# A helical minibinder against 8-oxo-dGTP diphosphatase

The target is 8-oxo-dGTP diphosphatase from Myxococcia, a type of enzyme that hydrolyses oxidised nucleotides before they can enter DNA. The site is a largely hydrophobic stretch of β-sheet, bordered by a polar loop and the start of a helix.

Target sequence: MRAVSEATLVVVGLVAHGDDRDGAPTWVVTRRGEDTHLPGAWELPGGKVEPGEQPEQALARELHEELGVTLESAAPITFSWHAYPERTVLILFYAVGLSHESPPPTARVAKELRLLNREELLKLEMPPANAPFMRWLENQLP

The starting binder, with 75 residues and three helices: RLSSSFDSYFAMLEFEMEQARRSGDEEEMGHLYFILRALSAAVDQSDLDDEERRRLRRRAASLQQFYENFLRERQ

Structure prediction before any mutation:
Amino acid sequence: MRAVSEATLVVVGLVAHGDDRDGAPTWVVTRRGEDTHLPGAWELPGGKVEPGEQPEQALARELHEELGVTLESAAPITFSWHAYPERTVLILFYAVGLSHESPPPTARVAKELRLLNREELLKLEMPPANAPFMRWLENQLP
Amino acid sequence: RLSSSFDSYFAMLEFEMEQARRSGDEEEMGHLYFILRALSAAVDQSDLDDEERRRLRRRAASLQQFYENFLRERQ
Repeated sequence: MRAVSEATLVVVGLVAHGDDRDGAPTWVVTRRGEDTHLPGAWELPGGKVEPGEQPEQALARELHEELGVTLESAAPITFSWHAYPERTVLILFYAVGLSHESPPPTARVAKELRLLNREELLKLEMPPANAPFMRWLENQLP
Repeated sequence: RLSSSFDSYFAMLEFEMEQARRSGDEEEMGHLYFILRALSAAVDQSDLDDEERRRLRRRAASLQQFYENFLRERQ
């Protein structure tokens, strides 16, 4: 007998904001506080999709709550999954464009916020669930 | 926007399931099946108009059939 696993849907955003000194795009990462160990505590902003939401709606809501920003566009990048004893977690990764009228991102929930370019992102220690995203990032032109 | 991100994720899943079929990777195919179930549930729970929901349900059903065919070919 095949049982249907429960699934939790999570959305995360690669949120574009600003450039580095060389004009390369930079993106938002945040660091969780007390459940964080050195290093590898950095993560992409996002959260669970609630009943009755489309994934893009959930992403907009979570980014507003966590960063105070206004989402204008979200383009699918890749997905990841993790099987836990009770459920499968599906993570949807989006490339996010902010409204030009959006306030700048601030750390409204997390302890720290940084703007990192591609090379800096690739050096972060991220949870294993981010492996498909990291592979995608490796294949993007600098 | 009008172009649902569901279409993009289904297209990615379709590609990955075809790759798993070609390689005979039963473990990967099983993982992709759980992804299919999660995406299908998300479609059912989302605030989509009826036409878009029906279209995405058909897309999911095609992948369900693809998976079932894969299992039969392996028996």

Binder helices 1 and 2 lie across target strands carrying Pro76, Phe79, Trp81, Leu90, Leu92 and Tyr94. The start of helix 1 also meets target Pro55 and Glu56, while the end of helix 2 and the following loop run alongside target Gly52 to Gln54.

Each mutant carries one substitution in the binder and is compared with the best design so far. All structures and effects are computed, not measured, and come from comparing predicted interfaces.

## Helix 1 near Pro55 and Pro76

The S8T substitution adds a methyl group to binder Ser8, which rests against target Pro76. It is predicted to be neutral. Threonine keeps the same contact, so the extra methyl seems to be accommodated without contributing much, and serine stays.

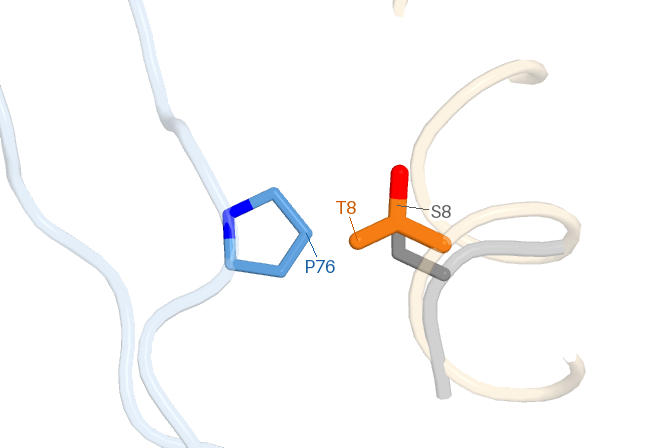
S8T beside target Pro76, with the old side chain in gray, the new one in orange and target residues in blue. These views use one predicted model apiece and draw its polar contacts as dashes; a bond that most other predictions lack is treated as absent in the text.

Binder Phe6 lies against target Pro55, and F6A reduces its side chain to a methyl group. The result is a large predicted loss. The mutant has no reliable bound pose, so its contacts cannot be interpreted. Aromatic faces stack well on proline rings, and this pairing may anchor the start of the helix. Phe6 is kept.

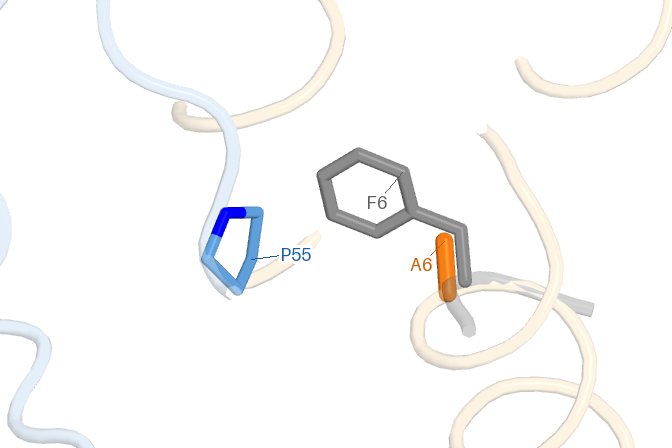
F6A near target Pro55, with the mutant laid onto the earlier design's pose.

Binder Tyr9 sits among target Pro76, Phe79, Leu92 and Tyr94, and hydrogen bonds to the backbone of target Phe93. Y9F, which removes its hydroxyl, is predicted to be harmless. The hydrogen bond goes, but the ring keeps its neighbours. Elsewhere, binder Arg37 reaches target Val4, while binder Ser5, Met12 and Ile35 lose contact with target Pro76, Thr78 and Leu90, respectively. The ring probably does most of the work here. With no gain, the design retains tyrosine.

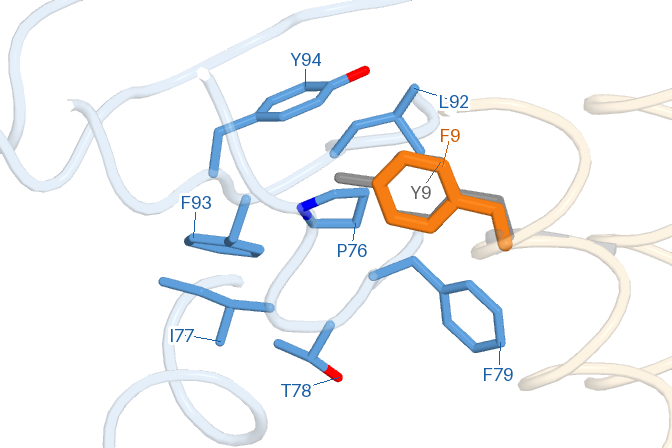
Y9F among target Pro76, Ile77, Thr78, Phe79, Leu92, Phe93 and Tyr94.

F6I puts a branched aliphatic side chain in place of the binder ring that covers target Pro55. The modelled interaction gets weaker. Ile6 no longer packs against the proline and only grazes target Glu56. Taken with the alanine mutant, this suggests that hydrophobicity is not enough and that the reach or flat face of phenylalanine matters. Phe6 again stays.

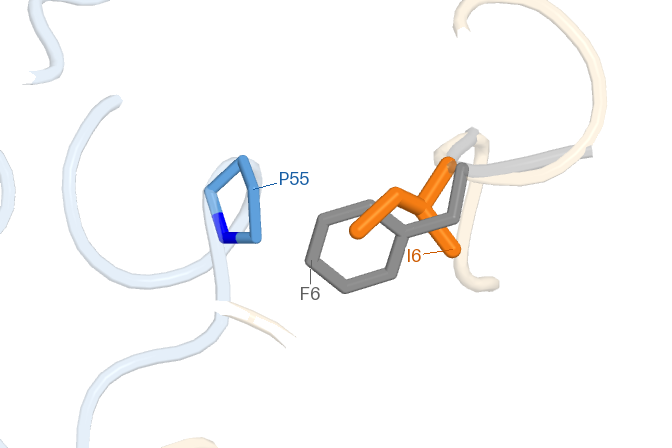
F6I beside target Pro55.

## Helix 3 and the surface around Phe79

Asn69, in binder helix 3, has no persistent contact with the target. N69D gives it a negative charge, with no predicted change in the interaction. Aspartate makes no lasting contact either, which probably explains the indifference, and it is not adopted.

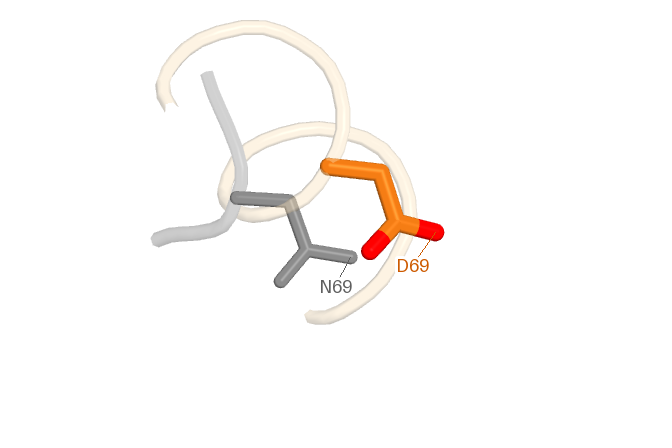
N69D, with no target residue close enough to be drawn.

In helix 1, binder Leu13 touches target Phe79. L13V shortens this side chain while keeping it hydrophobic, and the mutant outperforms the starting design in silico by a wide margin. Val13 still touches Phe79, and binder Arg37 now meets target Val4. That contact also appears in the neutral Y9F mutant, so it is unlikely to be the whole explanation. A smaller side chain may let the helices settle more comfortably on the sheet, although the contacts do not establish this. The mutant becomes the best design so far.

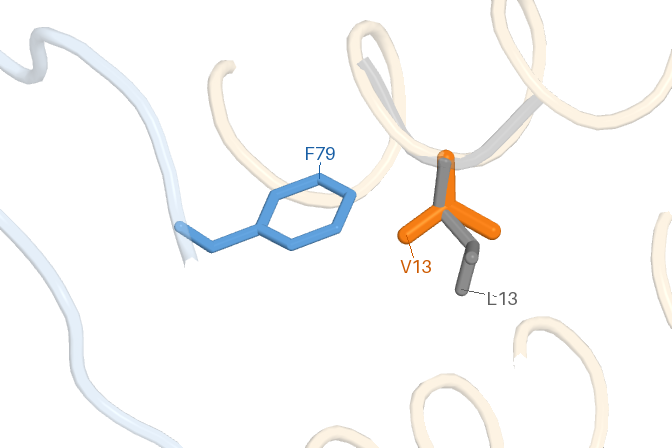
L13V against target Phe79.

Phe34, in binder helix 2, contacts Met1 and Val4 at the target's N-terminus. F34Q swaps the ring for a flexible polar side chain and is predicted to be beneficial. Gln34 lies against target Trp81 instead, while binder Leu2 loses target Glu56 and Leu71, and binder Ser5 loses target Pro76. A tryptophan fixed in a strand may be a steadier partner than the end of a chain, and glutamine can lay its methylenes or flat amide against the indole. Gln34 is carried forward with Val13.

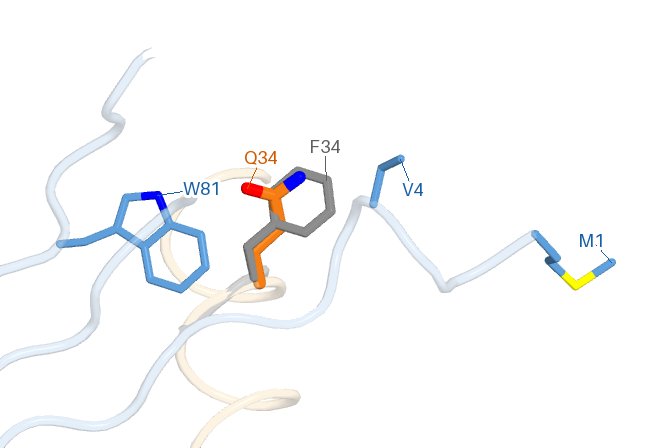
F34Q with target Met1, Val4 and Trp81.

Binder Met12 stretches from helix 1 along target Pro76, Ile77, Thr78 and Phe79. M12K introduces a similarly long chain with a charged tip, and is predicted to be harmful. Lysine keeps Thr78 and Phe79 but loses Pro76 and Ile77, and a new contact between binder Tyr9 and target Thr78 does not compensate. Methionine, flexible and uncharged, probably follows this strand more closely than a side chain whose tip prefers water. It stays in the design.

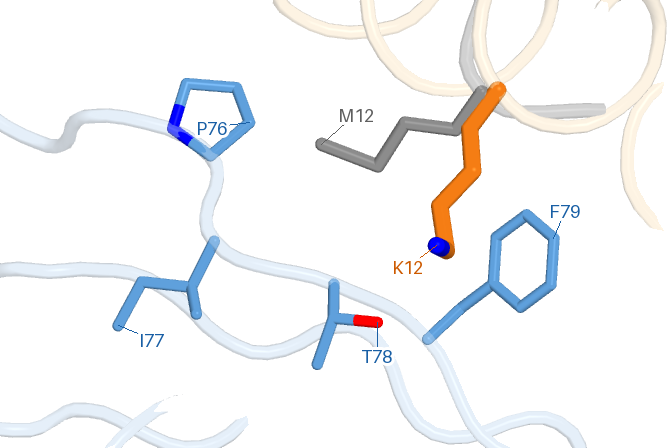
M12K along target Pro76, Ile77, Thr78 and Phe79.

## The binder's loops and the Pro76 strand

In the loop after helix 2, binder Ser46 hydrogen bonds to the backbone of target Glu53 and touches target Gln54. S46G removes its side chain and is predicted to be neutral. Glycine only brushes target Gly52 to Gln54, and binder Asp47 loses its backbone hydrogen bond to Gly52. At the other end of the interface, binder Leu2 regains target Glu56 and Leu71, and binder Ser5 trades packing against Glu56 for packing against Pro76. These shifts may cancel, or the serine's exposed hydrogen bond may be worth little. Ser46 is retained.

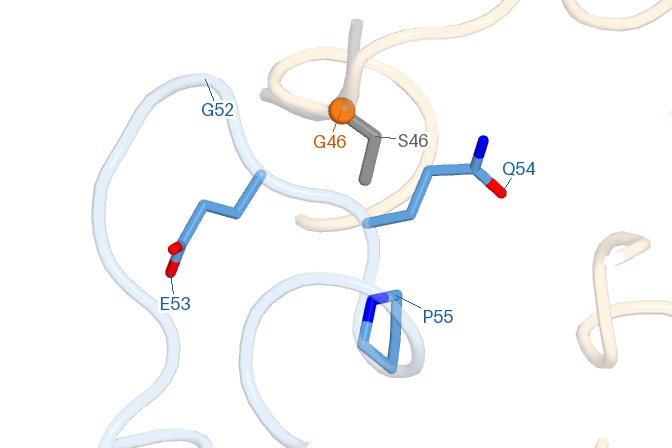
S46G beside target Gly52, Glu53, Gln54 and Pro55.

M12Y places an aromatic ring where binder Met12 spans target Pro76 to Phe79. The modelled interaction gets much weaker. Like lysine, tyrosine touches only Thr78 and Phe79. Further away, binder Gln45 and Ser46 lose their hydrogen bonds to target Gly52 and Glu53, and binder Ser5 stops packing against target Glu56. The rigid ring may both fit the strand poorly and shift the whole binder. Both replacements suggest that covering Pro76 and Ile77 is valuable, and Met12 remains.

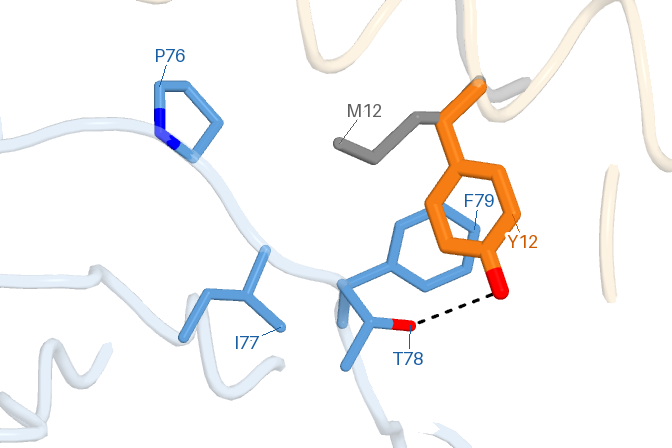
M12Y along target Pro76, Ile77, Thr78 and Phe79.

Binder Ser4, just before helix 1, makes only a glancing contact with target Glu56. S4A removes its hydroxyl and is predicted to be strongly deleterious. Ala4 has no stable target contact, binder Ser5 loses its backbone hydrogen bond to Glu56, and binder Ile35 loses target Leu90. Serine often caps the start of a helix, so Ser4 may act indirectly by holding the Ser5 backbone ready for the target's carboxylate. The substitution is dropped.

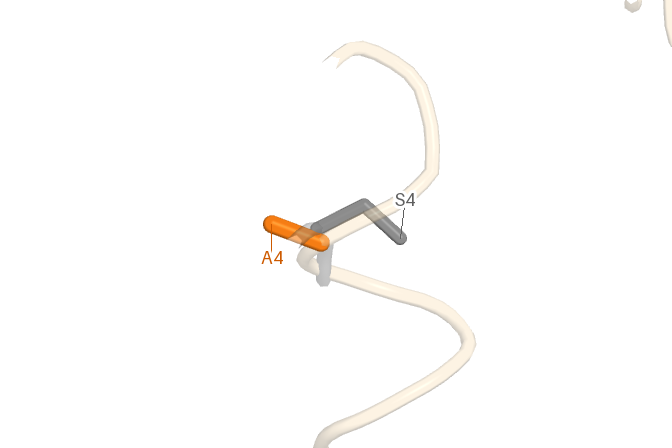
S4A, with no target residue near enough to appear.

In the loop after helix 2, binder Leu48 leans on target Gln54. With L48E, which makes this position acidic, the mutant underperforms in silico. Glu48 keeps the contact and hydrogen bonds to Gln54, as does the side chain of binder Asp47, and binder Leu2 regains target Glu56 and Leu71. However, the Asp47 backbone loses its hydrogen bonds to target Gly52 and Gln54, and binder Ser46 loses its bond to target Glu53. The new side-chain bonds seem a poor trade for the loop's original alignment, and a negative charge near Glu53 may add to the cost. Leucine is kept.

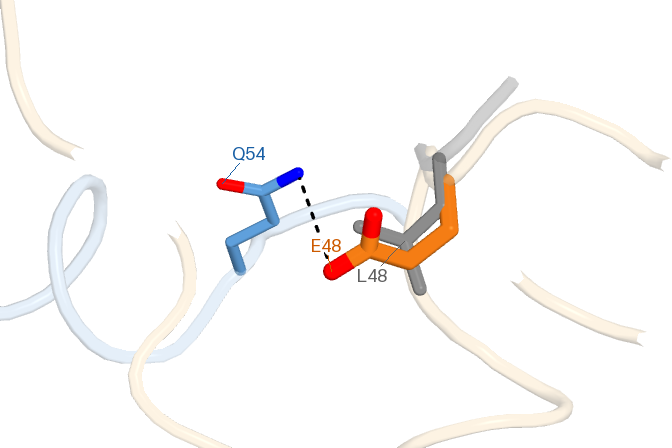
L48E next to target Gln54.

## Helices 1 and 2 over the sheet

Ala38, in binder helix 2, is only loosely in contact with target Ala7, Trp81 and Leu90 in the best design so far. A38V adds two methyl groups and gives a predicted gain. Valine packs against target Leu9, Trp81 and Leu90. Binder Leu2 also recovers target Glu56 and Leu71, and binder Ser5 recovers Pro76, though both do so in the neutral S46G mutant too. The likelier cause is that valine fills a hydrophobic space left open by alanine. Val38 joins Val13 and Gln34 in the best design so far.

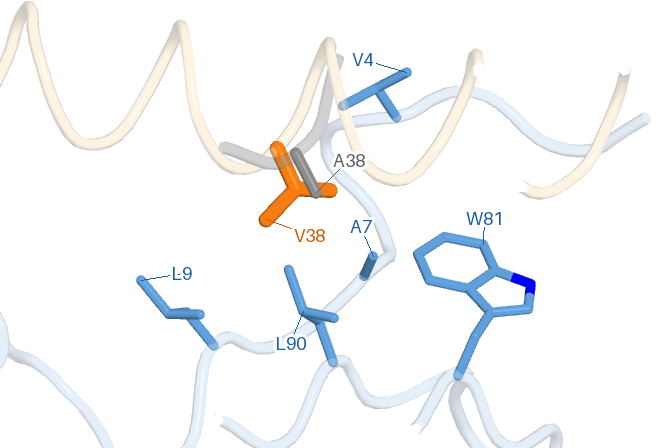
A38V among target Val4, Ala7, Leu9, Trp81 and Leu90.

Binder Glu16, in helix 1, just reaches target Phe79. E16R reverses its charge and is predicted to be harmless. Arginine rests more fully against the ring, but the contact apparently adds little, perhaps because it lies at the exposed rim. Glutamate stays.

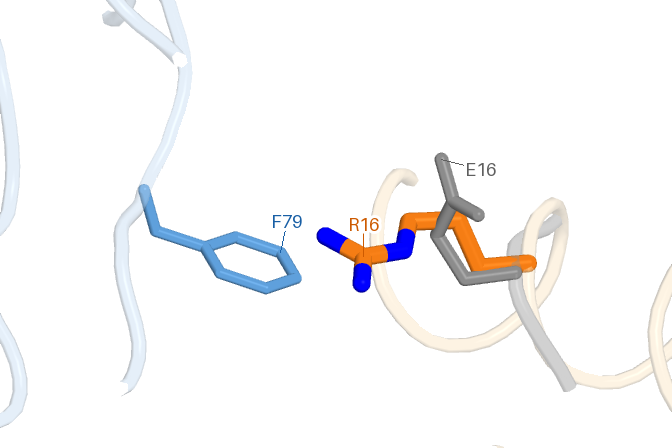
E16R near target Phe79.

In helix 2, binder Ile35 is bedded against target Phe79, Trp81 and Leu90. I35V trims one methyl group, leaving the modelled interaction about the same. Valine keeps these partners and binder Leu32 gains target Phe79, while binder Leu2 loses target Leu71 and binder Ser5 loses Pro76. Either branched side chain appears adequate for this patch, and isoleucine is retained.

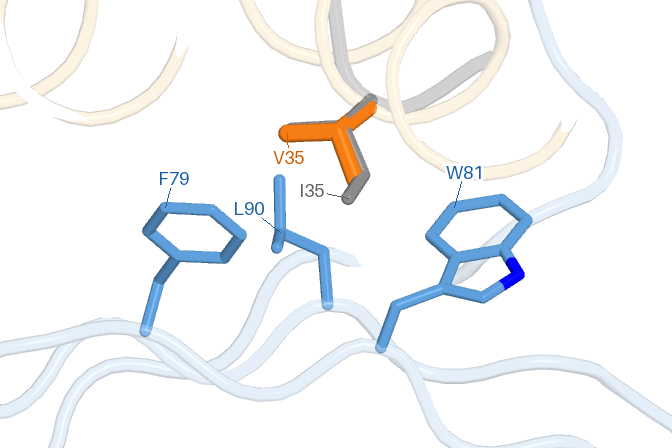
I35V against target Phe79, Trp81 and Leu90.

Y9F is now made in the design carrying Val13, Gln34 and Val38. Here binder Tyr9 still contacts target Pro76, Phe79, Leu92 and Tyr94 and hydrogen bonds to the Phe93 backbone. The substitution is again predicted to be neutral. Phenylalanine preserves the packing without the hydrogen bond, and nothing shifts elsewhere. Agreement across two backgrounds supports the inference that the hydroxyl is dispensable, though Tyr9 stays.

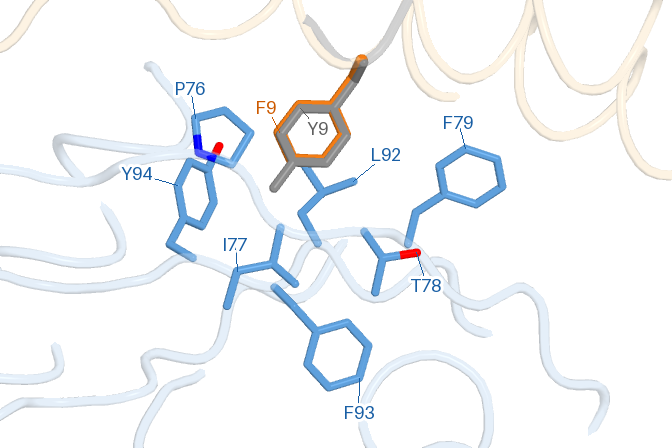
Y9F in the updated design, among target Pro76, Ile77, Thr78, Phe79, Leu92, Phe93 and Tyr94.

## The interface as a whole

The best design overall combines L13V, F34Q and A38V. It far outperforms the starting design in silico, and its interface is predicted with confidence.

Final sequence: RLSSSFDSYFAMVEFEMEQARRSGDEEEMGHLYQILRVLSAAVDQSDLDDEERRRLRRRAASLQQFYENFLRERQ

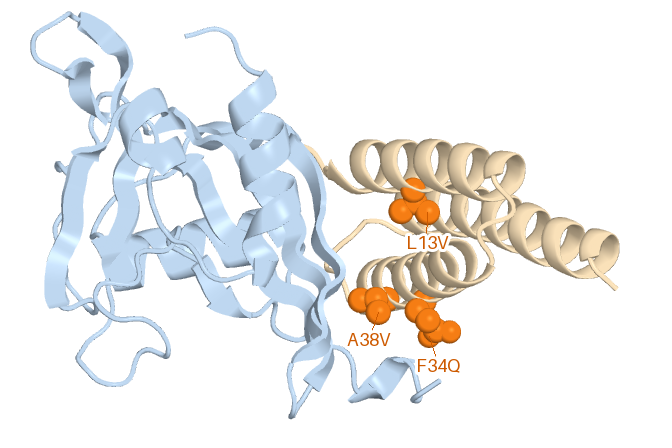
The final complex, with the target in pale blue, the binder in pale orange and the side chains that differ from the start as orange spheres.

The predictions favor hydrophobic side chains closely fitted to the target's sheet. In binder helix 1, that means phenylalanine at position 6 against target Pro55, either aromatic tested at 9 beside target Leu92 and Tyr94, methionine at 12 along target Pro76 to Phe79, and valine rather than leucine at 13. In helix 2, they favor glutamine at 34 against target Trp81, isoleucine or valine at 35, and valine at 38 against target Leu9, Trp81 and Leu90.

At the edges, the predictions favor keeping binder Ser4, which seems to support the hydrogen bond from binder Ser5 to target Glu56, and binder Leu48, in the loop that pairs with target Gly52 to Gln54. Binder positions 8, 16, 46 and 69 tolerate the substitutions tried. The changes they argue against are alanine or isoleucine at 6, lysine or tyrosine at 12, alanine at 4 and glutamate at 48.